# Mutating a nanobody against a gamma-butyrobetaine hydroxylase-like domain

The target is the gamma-butyrobetaine hydroxylase-like N-terminal domain-containing protein from Anatilimnocola.

Target sequence: MSADFATIPPQSVRRDHSAGVLHIAWHDGLAAAVKYPLVRVACSCARCVDEVTGKRLIDITDIDPLVIAQELQGVGSYAIRIQWSDGHNTGLYTWPQLRALSESSVA

Starting nanobody, numbered sequentially like the target: QVQLQESGGGLVQAGGSLRLSCAASGSISGIILEGWYRQAPGKQREFVAISVGGYLIYAGSVKGRFTISRDNAKNTVYLQMNSLEPEDTAVYYCNVITGKGRYWGQGTQVTVSA

Computed backbone of the complex, before any changes:
Amino acid sequence: MSADFATIPPQSVRRDHSAGVLHIAWHDGLAAAVKYPLVRVACSCARCVDEVTGKRLIDITDIDPLVIAQELQGVGSYAIRIQWSDGHNTGLYTWPQLRALSESSVA
Amino acid sequence: QVQLQESGGGLVQAGGSLRLSCAASGSISGIILEGWYRQAPGKQREFVAISVGGYLIYAGSVKGRFTISRDNAKNTVYLQMNSLEPEDTAVYYCNVITGKGRYWGQGTQVTVSA
């Protein structure tokens, strides 16, 4: 299992508004460009996922395909918070989550 | 704690079909991503298919042949594999991500003979 890289911060996270992607480079050499709507729909906050039932309250059809990550903030050593152009700012994106999105965005 | 159990692997001739199942139990609230990875002998584990918020992503090598789906009542994720090729031979792993972490099944062997 290669989960060790997903338990530490990535090497870099960089916004690219012209391409509409989040560039993520990992310490094992994996580099990915993850589309903003894909990151946005992966939000796990209580407004996006019902904490009691575990059911997602949003899906990709709810997301503006032109959504932009306006700001990134580190949260401790385990996640980032993203201010989205649709006004959503309550979600944390943990390293395992971002790693899985990165893995699906290469090739 | 999330526990994942894969089933449905086996030996099949090229051109055949298999359906893999991944049953989830335990504290499964808040699934962010779920899907399938595979690892062939001598290779690194690679992504096959994932679902995130209703969006389905497939590796290019399986697109059009494999379909991921979910039965919410059974809390089970499926991978329907059609038109199997010898290059699809691998151990297939179920993967689930929640707000609490990333969880893997033990894997199920798929072997596609020429």

All structures and binding effects described here are computed predictions, and none has been measured.

## Mutant 1

The nanobody goes from I to F at position 57, in CDR2, and predicted affinity falls sharply. In the starting design, I57 rests against target L38 and S104, both on helices. The mutant cannot be placed reliably on the target, so its contacts are unknown. A rigid aromatic ring may be too bulky for a spot that accommodates an aliphatic side chain.

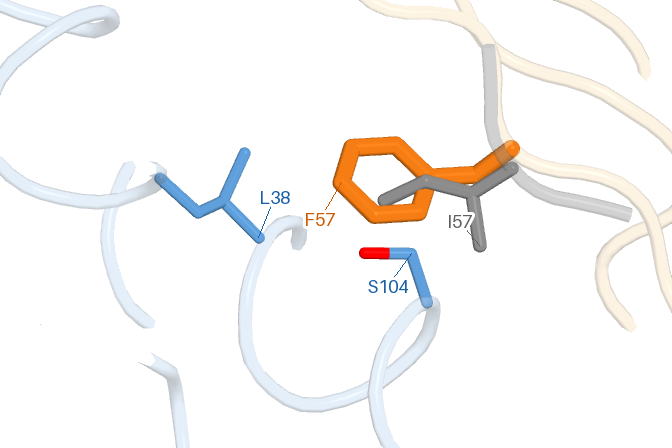
I to F at position 57 near target L38 and S104, with the old side chain gray, the new one orange and target residues blue. Here and below, any dashes link polar atoms that lie close in one sampled model; the text counts only contacts that most of the models share.

## Mutant 2

With Y to N at position 55 and R to N at position 102, predicted affinity drops steeply. In the parent, Y55 of CDR2 covers target L38 and I60, while R102 of CDR3 lies against target A100 and forms a salt bridge with target E103. Asparagine offers neither a broad ring nor a positive charge. No dependable complex emerges, and either loss could be responsible.

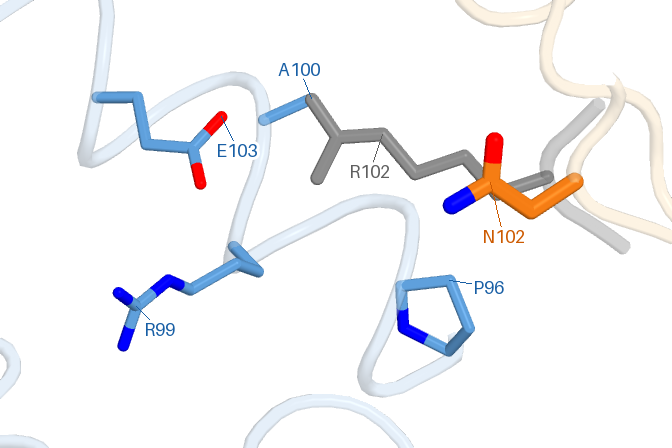
R to N at position 102, laid onto the parent's pose, with target P96, R99, A100 and E103.

## Mutant 3

This mutant combines G to P at position 53, I to P at position 97 and R to E at position 102. Predicted affinity falls a long way. The parent's G53 makes a main-chain hydrogen bond with target I60, and its I97 touches target Q97 and A100. Proline restricts the backbone and has no amide hydrogen, while glutamate at 102 would face the like charge of target E103. Any of these could hurt, but the binding mode is too uncertain to tell.

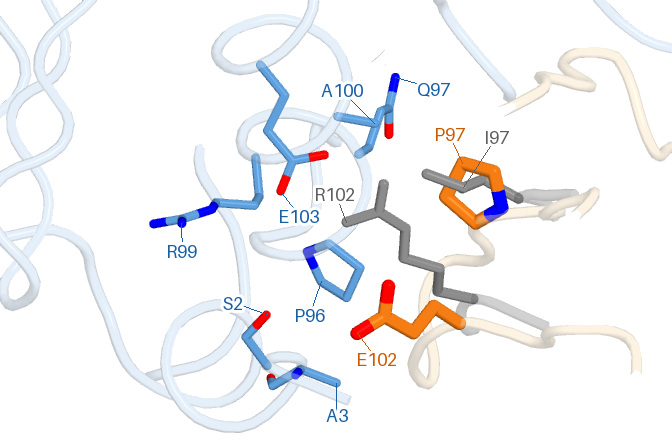
R to E at position 102 and I to P at position 97, laid onto the parent's pose, near target P96, Q97, A100 and E103.

## Mutant 4

Changing G to A at position 30, in CDR1, raises predicted affinity. The glycine only grazes target loop residues V49 and G54, whereas the new methyl group sits against V49. Nanobody I32 also gains a backbone hydrogen bond to target R56, and nanobody Y55 reaches target V41. Alanine probably helps by adding nonpolar contact and steadying the loop. This mutant becomes the parent.

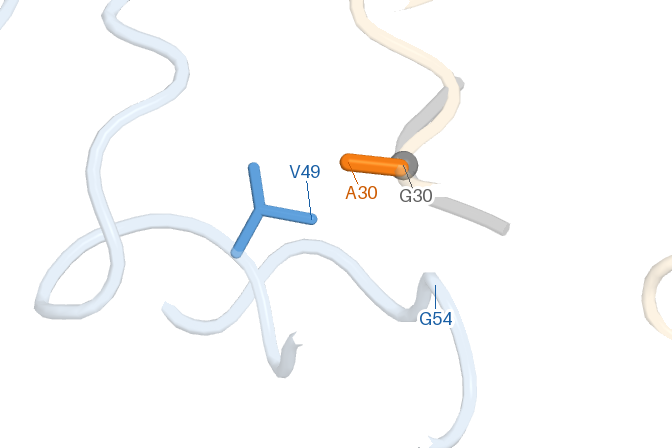
G to A at position 30, with target V49 and G54.

## Mutant 5

Predicted affinity falls with I to N at position 32. This CDR1 isoleucine contacts target S44 and Q97 and makes the backbone hydrogen bond to target R56. Asparagine keeps Q97 and even hydrogen-bonds to it, but gives up S44 and R56, and nanobody Y55 slips off target V41. The new polar bond apparently does not repay what the hydrophobic residue provides.

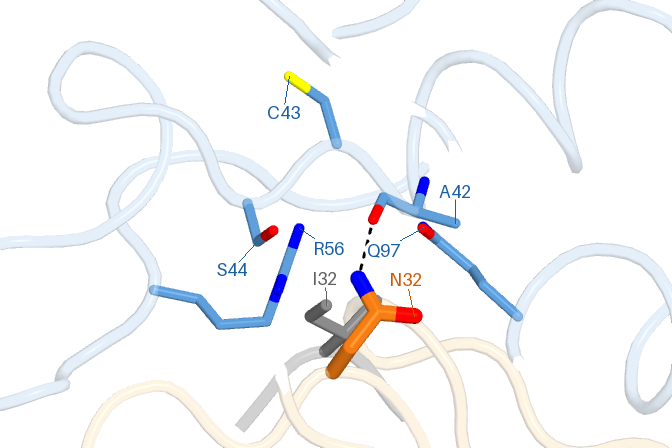
I to N at position 32, with target S44, R56 and Q97.

## Mutant 6

Here the mutation is Y to F at position 55, and predicted affinity falls. The tyrosine spreads across target P37, L38, V41 and I60, but phenylalanine holds only I60. Nanobody V52 trades target V41 for L101, and nanobody I31 gains a backbone hydrogen bond to target R56. Only a hydroxyl is removed, and it has no identified hydrogen bond to the target, so I suspect it helps seat the ring.

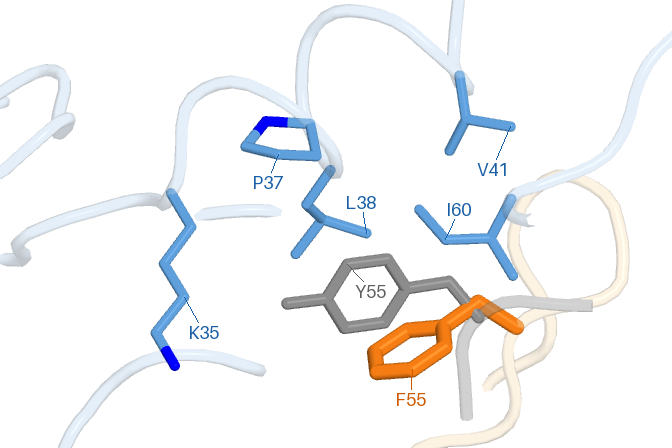
Y to F at position 55, with target P37, L38, V41 and I60.

## Mutant 7

Going from V to I at position 52, in CDR2, lowers predicted affinity. Valine nestles against target V41 and A42. Isoleucine keeps A42 and reaches target L38 and L101, but leaves V41. Nanobody Y55 loses V41 too, and nanobody I97 and R102 both come away from target A100. The extra carbon seems to disturb the fit across these helices, although the chemistry remains hydrophobic.

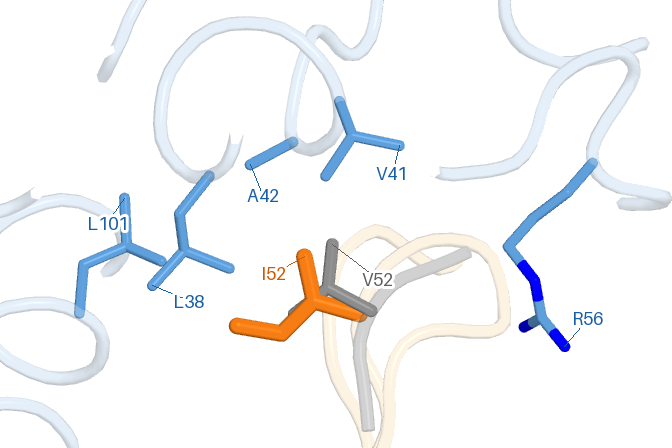
V to I at position 52, with target L38, V41, A42 and L101.

## Mutant 8

A single mutation, G to D at position 53, sends predicted affinity sharply down. The parent's glycine brings CDR2 close enough to hydrogen-bond, backbone to backbone, with target I60. The mutant has no convincing docked arrangement. Such a close approach may leave no room for a side chain, and a carboxylate would also be costly to bury.

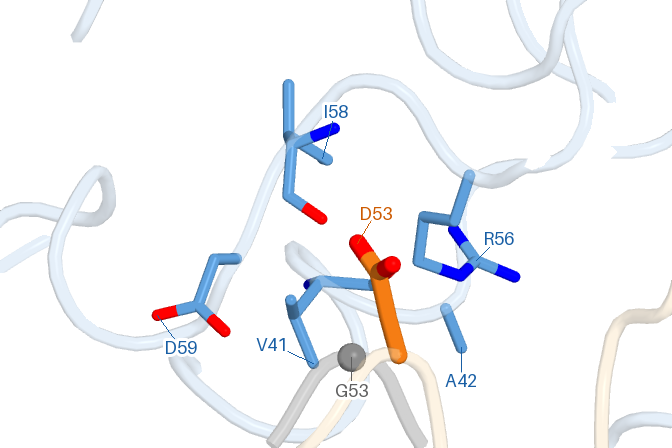
G to D at position 53, laid onto the parent's pose, with target V41, A42, R56, I58 and D59.

## Mutant 9

The mutations are I to L at position 32, G to I at position 54 and R to S at position 102, and the fall in predicted affinity is large. Leucine preserves the hydrophobic character beside target S44 and Q97. Isoleucine adds bulk where the nanobody's glycine skims target D59 and I60, and serine cannot form the salt bridge to target E103. The latter two look more disruptive, but the complex is too poorly defined to assign blame.

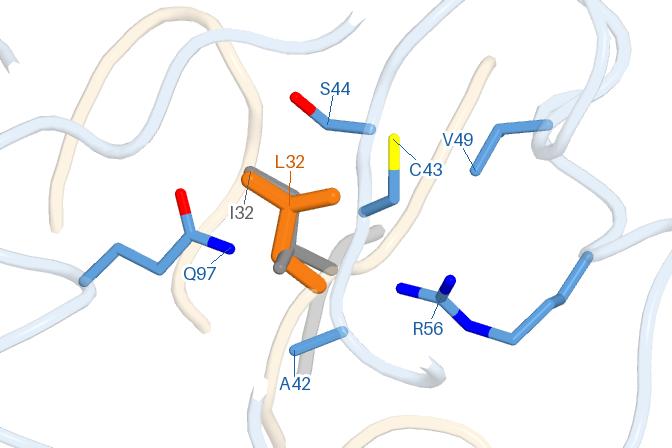
I to L at position 32, laid onto the parent's pose, near target S44, V49, R56 and Q97.

## Mutant 10

Pairing I to W at position 31 with I to V at position 97 makes predicted affinity rise. Nanobody I31 only brushes target G54 and R56, whereas W31 forms a main-chain hydrogen bond with that G54. The ring may therefore act by positioning CDR1. In CDR3, the shorter V97 keeps target Q97 but releases P96 and A100, and nanobody I57 loses target L38. The new bond is a plausible source of the gain, though neither mutation is tested alone. Both carry forward.

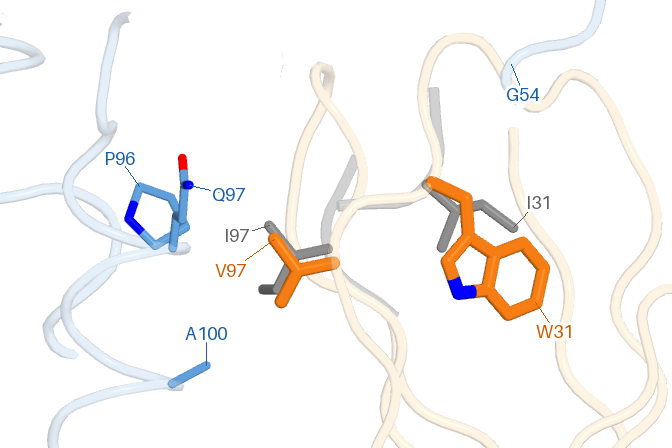
I to V at position 97 and I to W at position 31, with target G54, P96, Q97 and A100.

## Mutant 11

Predicted affinity falls steeply when I to G at position 32 accompanies V to F at position 52. Glycine gives up the contacts with target A42, S44 and Q97 and the hydrogen bond to target R56. Phenylalanine retains target L38, V41 and A42 and adds L101, but the nanobody shifts, breaking the bond from its W31 to target G54. A cavity at one position and crowding at the other could both contribute.

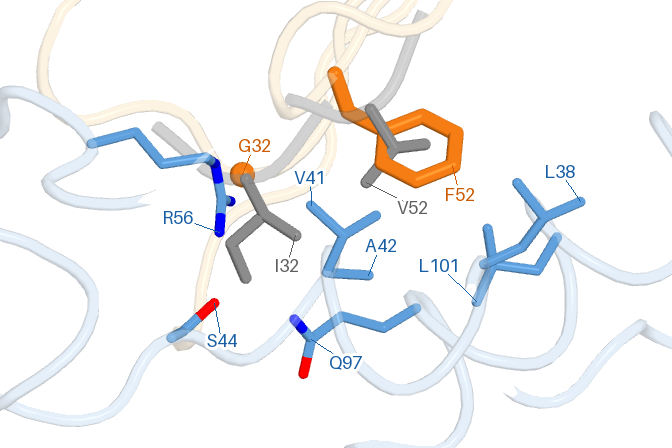
V to F at position 52 and I to G at position 32, near target L38, V41, A42, S44 and R56.

## Mutant 12

This mutant carries I to L at position 32, L to T at position 56 and T to M at position 98. Predicted affinity rises. Leucine keeps target S44 and the backbone bond to target R56, and exchanges A42 and Q97 for V49, which nanobody A30 now releases. Nanobody R102 ends up near the like charge of target R99.

Positions 56 and 98 make no lasting target contact before or after. Leucine's fit against the target loop is thus the most visible explanation, though indirect effects remain possible. It also makes leucine an unlikely sole cause of the fall in mutant 9. All three mutations pass into the new parent.

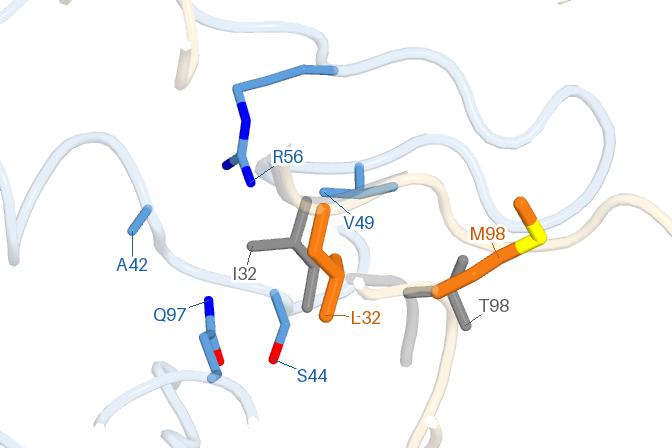
I to L at position 32 and T to M at position 98, with target A42, S44, V49, R56 and Q97.

## Mutant 13

With A to G at position 30 and Y to L at position 55, predicted affinity declines. Leucine still meets target L38 and I60 but misses P37. Although A30 now hardly contacts the target, this mutant loses both the bond from nanobody W31 to target G54 and the contact of nanobody L32 with target V49. That would fit alanine supporting the shape of CDR1, but the two mutations are not separated.

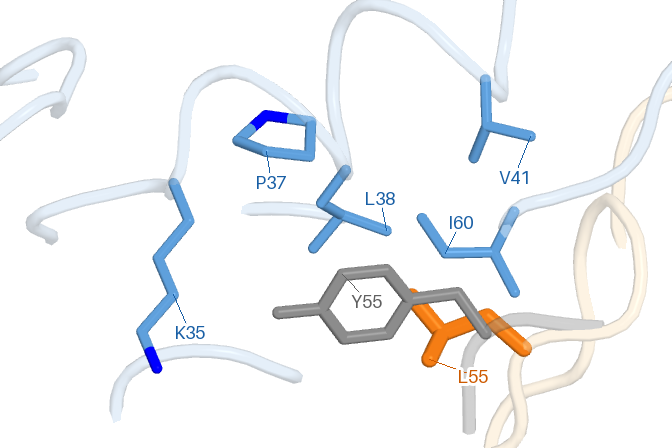
Y to L at position 55, with target P37, L38, V41 and I60.

## Mutant 14

Together, S to D at position 29, V to I at position 52 and I to L at position 57 cut predicted affinity sharply. Position 29 stays at the fringe, near target G54. Nanobody I52 lacks valine's contact with target L38, and L57 loosens from target S104. Elsewhere, nanobody L33, F47 and Y55 lose target L101, E103 and P37, respectively. Isoleucine at 52 is a suspect, given mutant 7, but may not explain the whole drop.

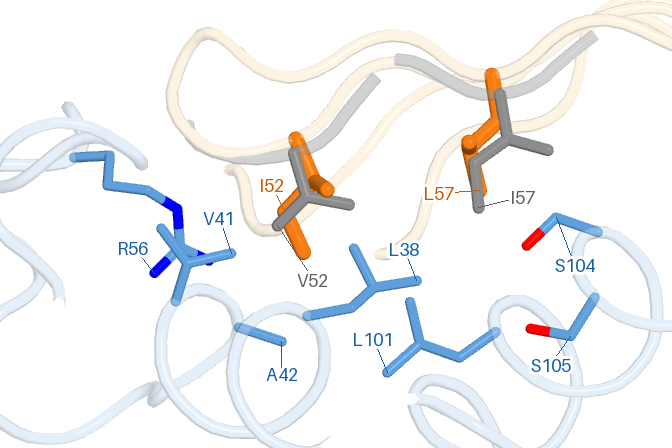
V to I at position 52 and I to L at position 57, near target L38, V41, A42 and S104.

## Mutant 15

The mutations are S to G at position 29, I to L at position 57 and K to R at position 100, and predicted affinity is essentially unchanged. Leucine maintains the contact with target S104, so it seems tolerable here. Nanobody positions 29 and 100 stay peripheral, close to target G54 and P96 respectively, which probably explains their small influence. The parent is kept.

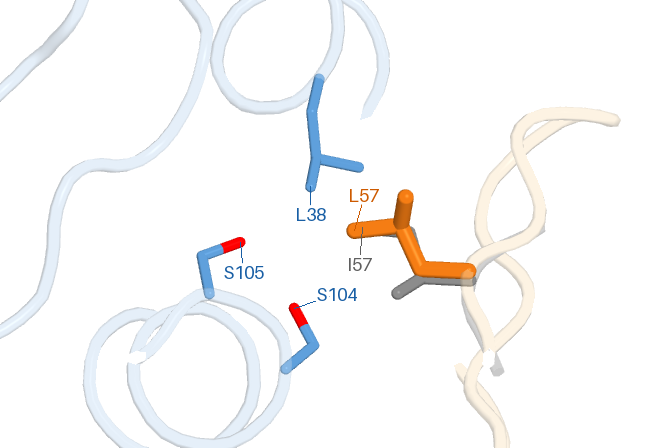
I to L at position 57, with target L38, S104 and S105.

## Mutant 16

A large fall in predicted affinity follows R to S at position 102 with Y to I at position 103. Serine merely grazes target P96, abandoning arginine's contact with target A100 and its salt bridge to target E103. Nanobody position 103 has no persistent target contact with either residue, though it could support CDR3. The lost salt bridge is the likelier cause, and apparently outweighs any relief from repulsion by target R99.

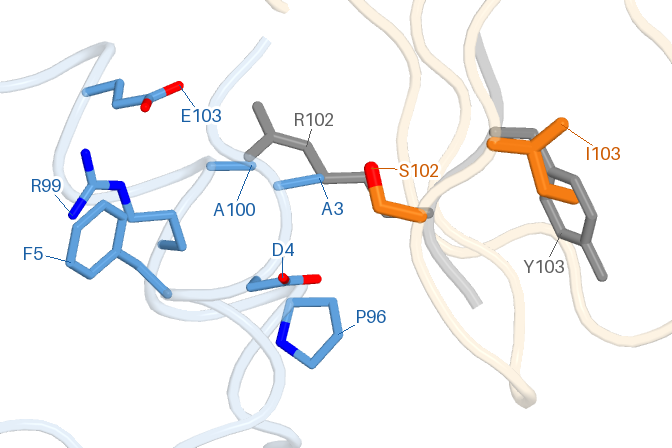
R to S at position 102 and Y to I at position 103, near target P96, R99, A100 and E103.

## Mutant 17

Combining V to P at position 52 with Y to R at position 55 lowers predicted affinity greatly. Proline leaves target L38, V41 and A42 for L101, and arginine scarcely reaches the nonpolar L38 and I60 that tyrosine covers. CDR1 also loses its hold on target S44, V49 and G54. A constrained backbone and a charge over a hydrophobic patch are both plausible causes.

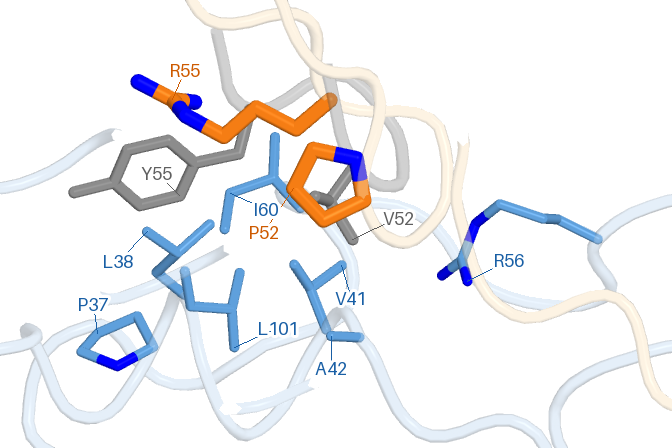
V to P at position 52 and Y to R at position 55, near target P37, L38, V41, A42, I60 and L101.

## Mutant 18

This mutant has G to N at position 53, G to D at position 101 and R to H at position 102. Predicted affinity plunges. The nanobody moves, and its N53 loses the main-chain bond to target I60, ending up loosely beside target V49. Its H102 lies against target P96 with no salt bridge to E103, and its D101 stays clear of the target. Two polar anchors vanish together, so their costs cannot be separated.

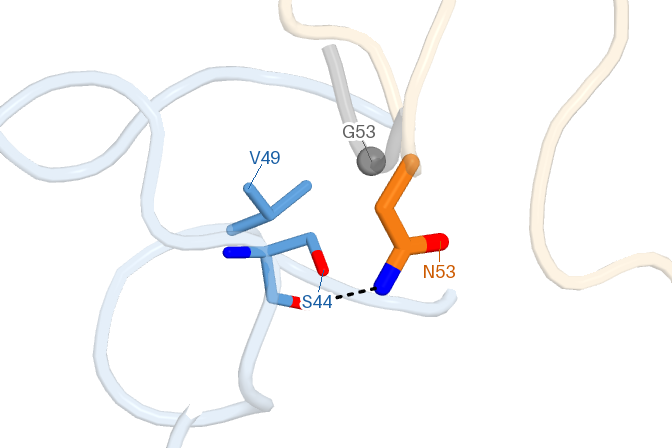
G to N at position 53, with the parent laid onto the new pose, near target S44 and V49.

## Mutant 19

With L to V at position 32 and R to L at position 102, predicted affinity falls sharply. The mutant has no trustworthy placement, so I can only reason from the parent. Valine may be too short to span target S44 and V49, and leucine cannot pair with the charge of target E103.

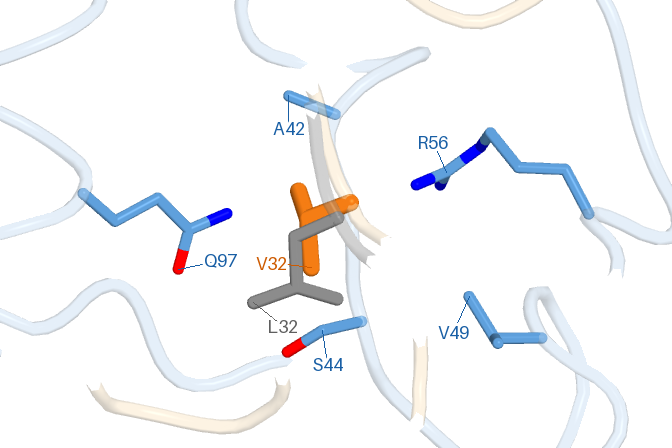
L to V at position 32, with target A42, S44, V49, R56 and Q97.

## What the predictions favor

The best design is mutant 12, with a confidently modelled interface and much higher predicted affinity than the start. It differs from the starting nanobody at A30, W31, L32, T56, V97 and M98.

Final sequence: QVQLQESGGGLVQAGGSLRLSCAASGSISAWLLEGWYRQAPGKQREFVAISVGGYTIYAGSVKGRFTISRDNAKNTVYLQMNSLEPEDTAVYYCNVVMGKGRYWGQGTQVTVSA

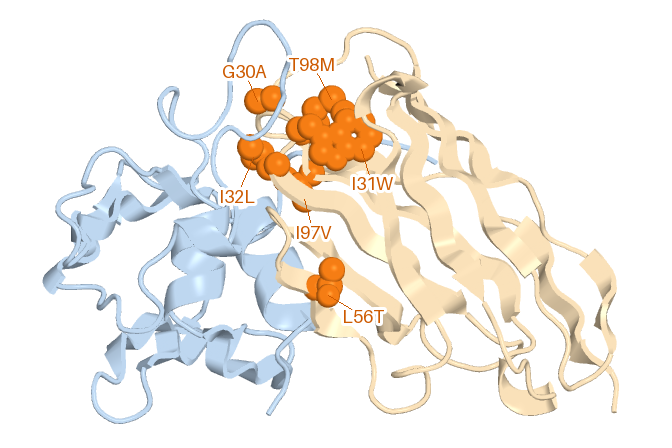
The final complex, with the target pale blue, the nanobody pale orange and side chains that differ from the start as orange spheres.

Against the target's loops, the predictions favor a CDR1 that combines nonpolar contact with backbone hydrogen bonds. Alanine at 30 is the only gain isolated by a single mutation. W31, bonded to target G54, and L32, against target S44 and V49 and bonded to R56, each arrive with other mutations.

Against the helices, they favor a closely fitted CDR2: valine at 52 on target L38, V41 and A42, glycine at 53 for the backbone bond to target I60, and tyrosine at 55 over target P37, L38 and I60. Position 57 takes isoleucine or, apparently, leucine beside target S104.

Arginine at 102 is favored for its salt bridge to target E103. Every mutant replacing it falls sharply in predicted affinity, although each carries other mutations. Nanobody L33, Y37, F47 and I50 also contact the helical stretch from target A100 to S104, but are never varied.

The predictions argue against extra bulk at 52, any departure from glycine at 53 or tyrosine at 55, phenylalanine at 57, a small or polar residue at 32, and removing the positive charge at 102.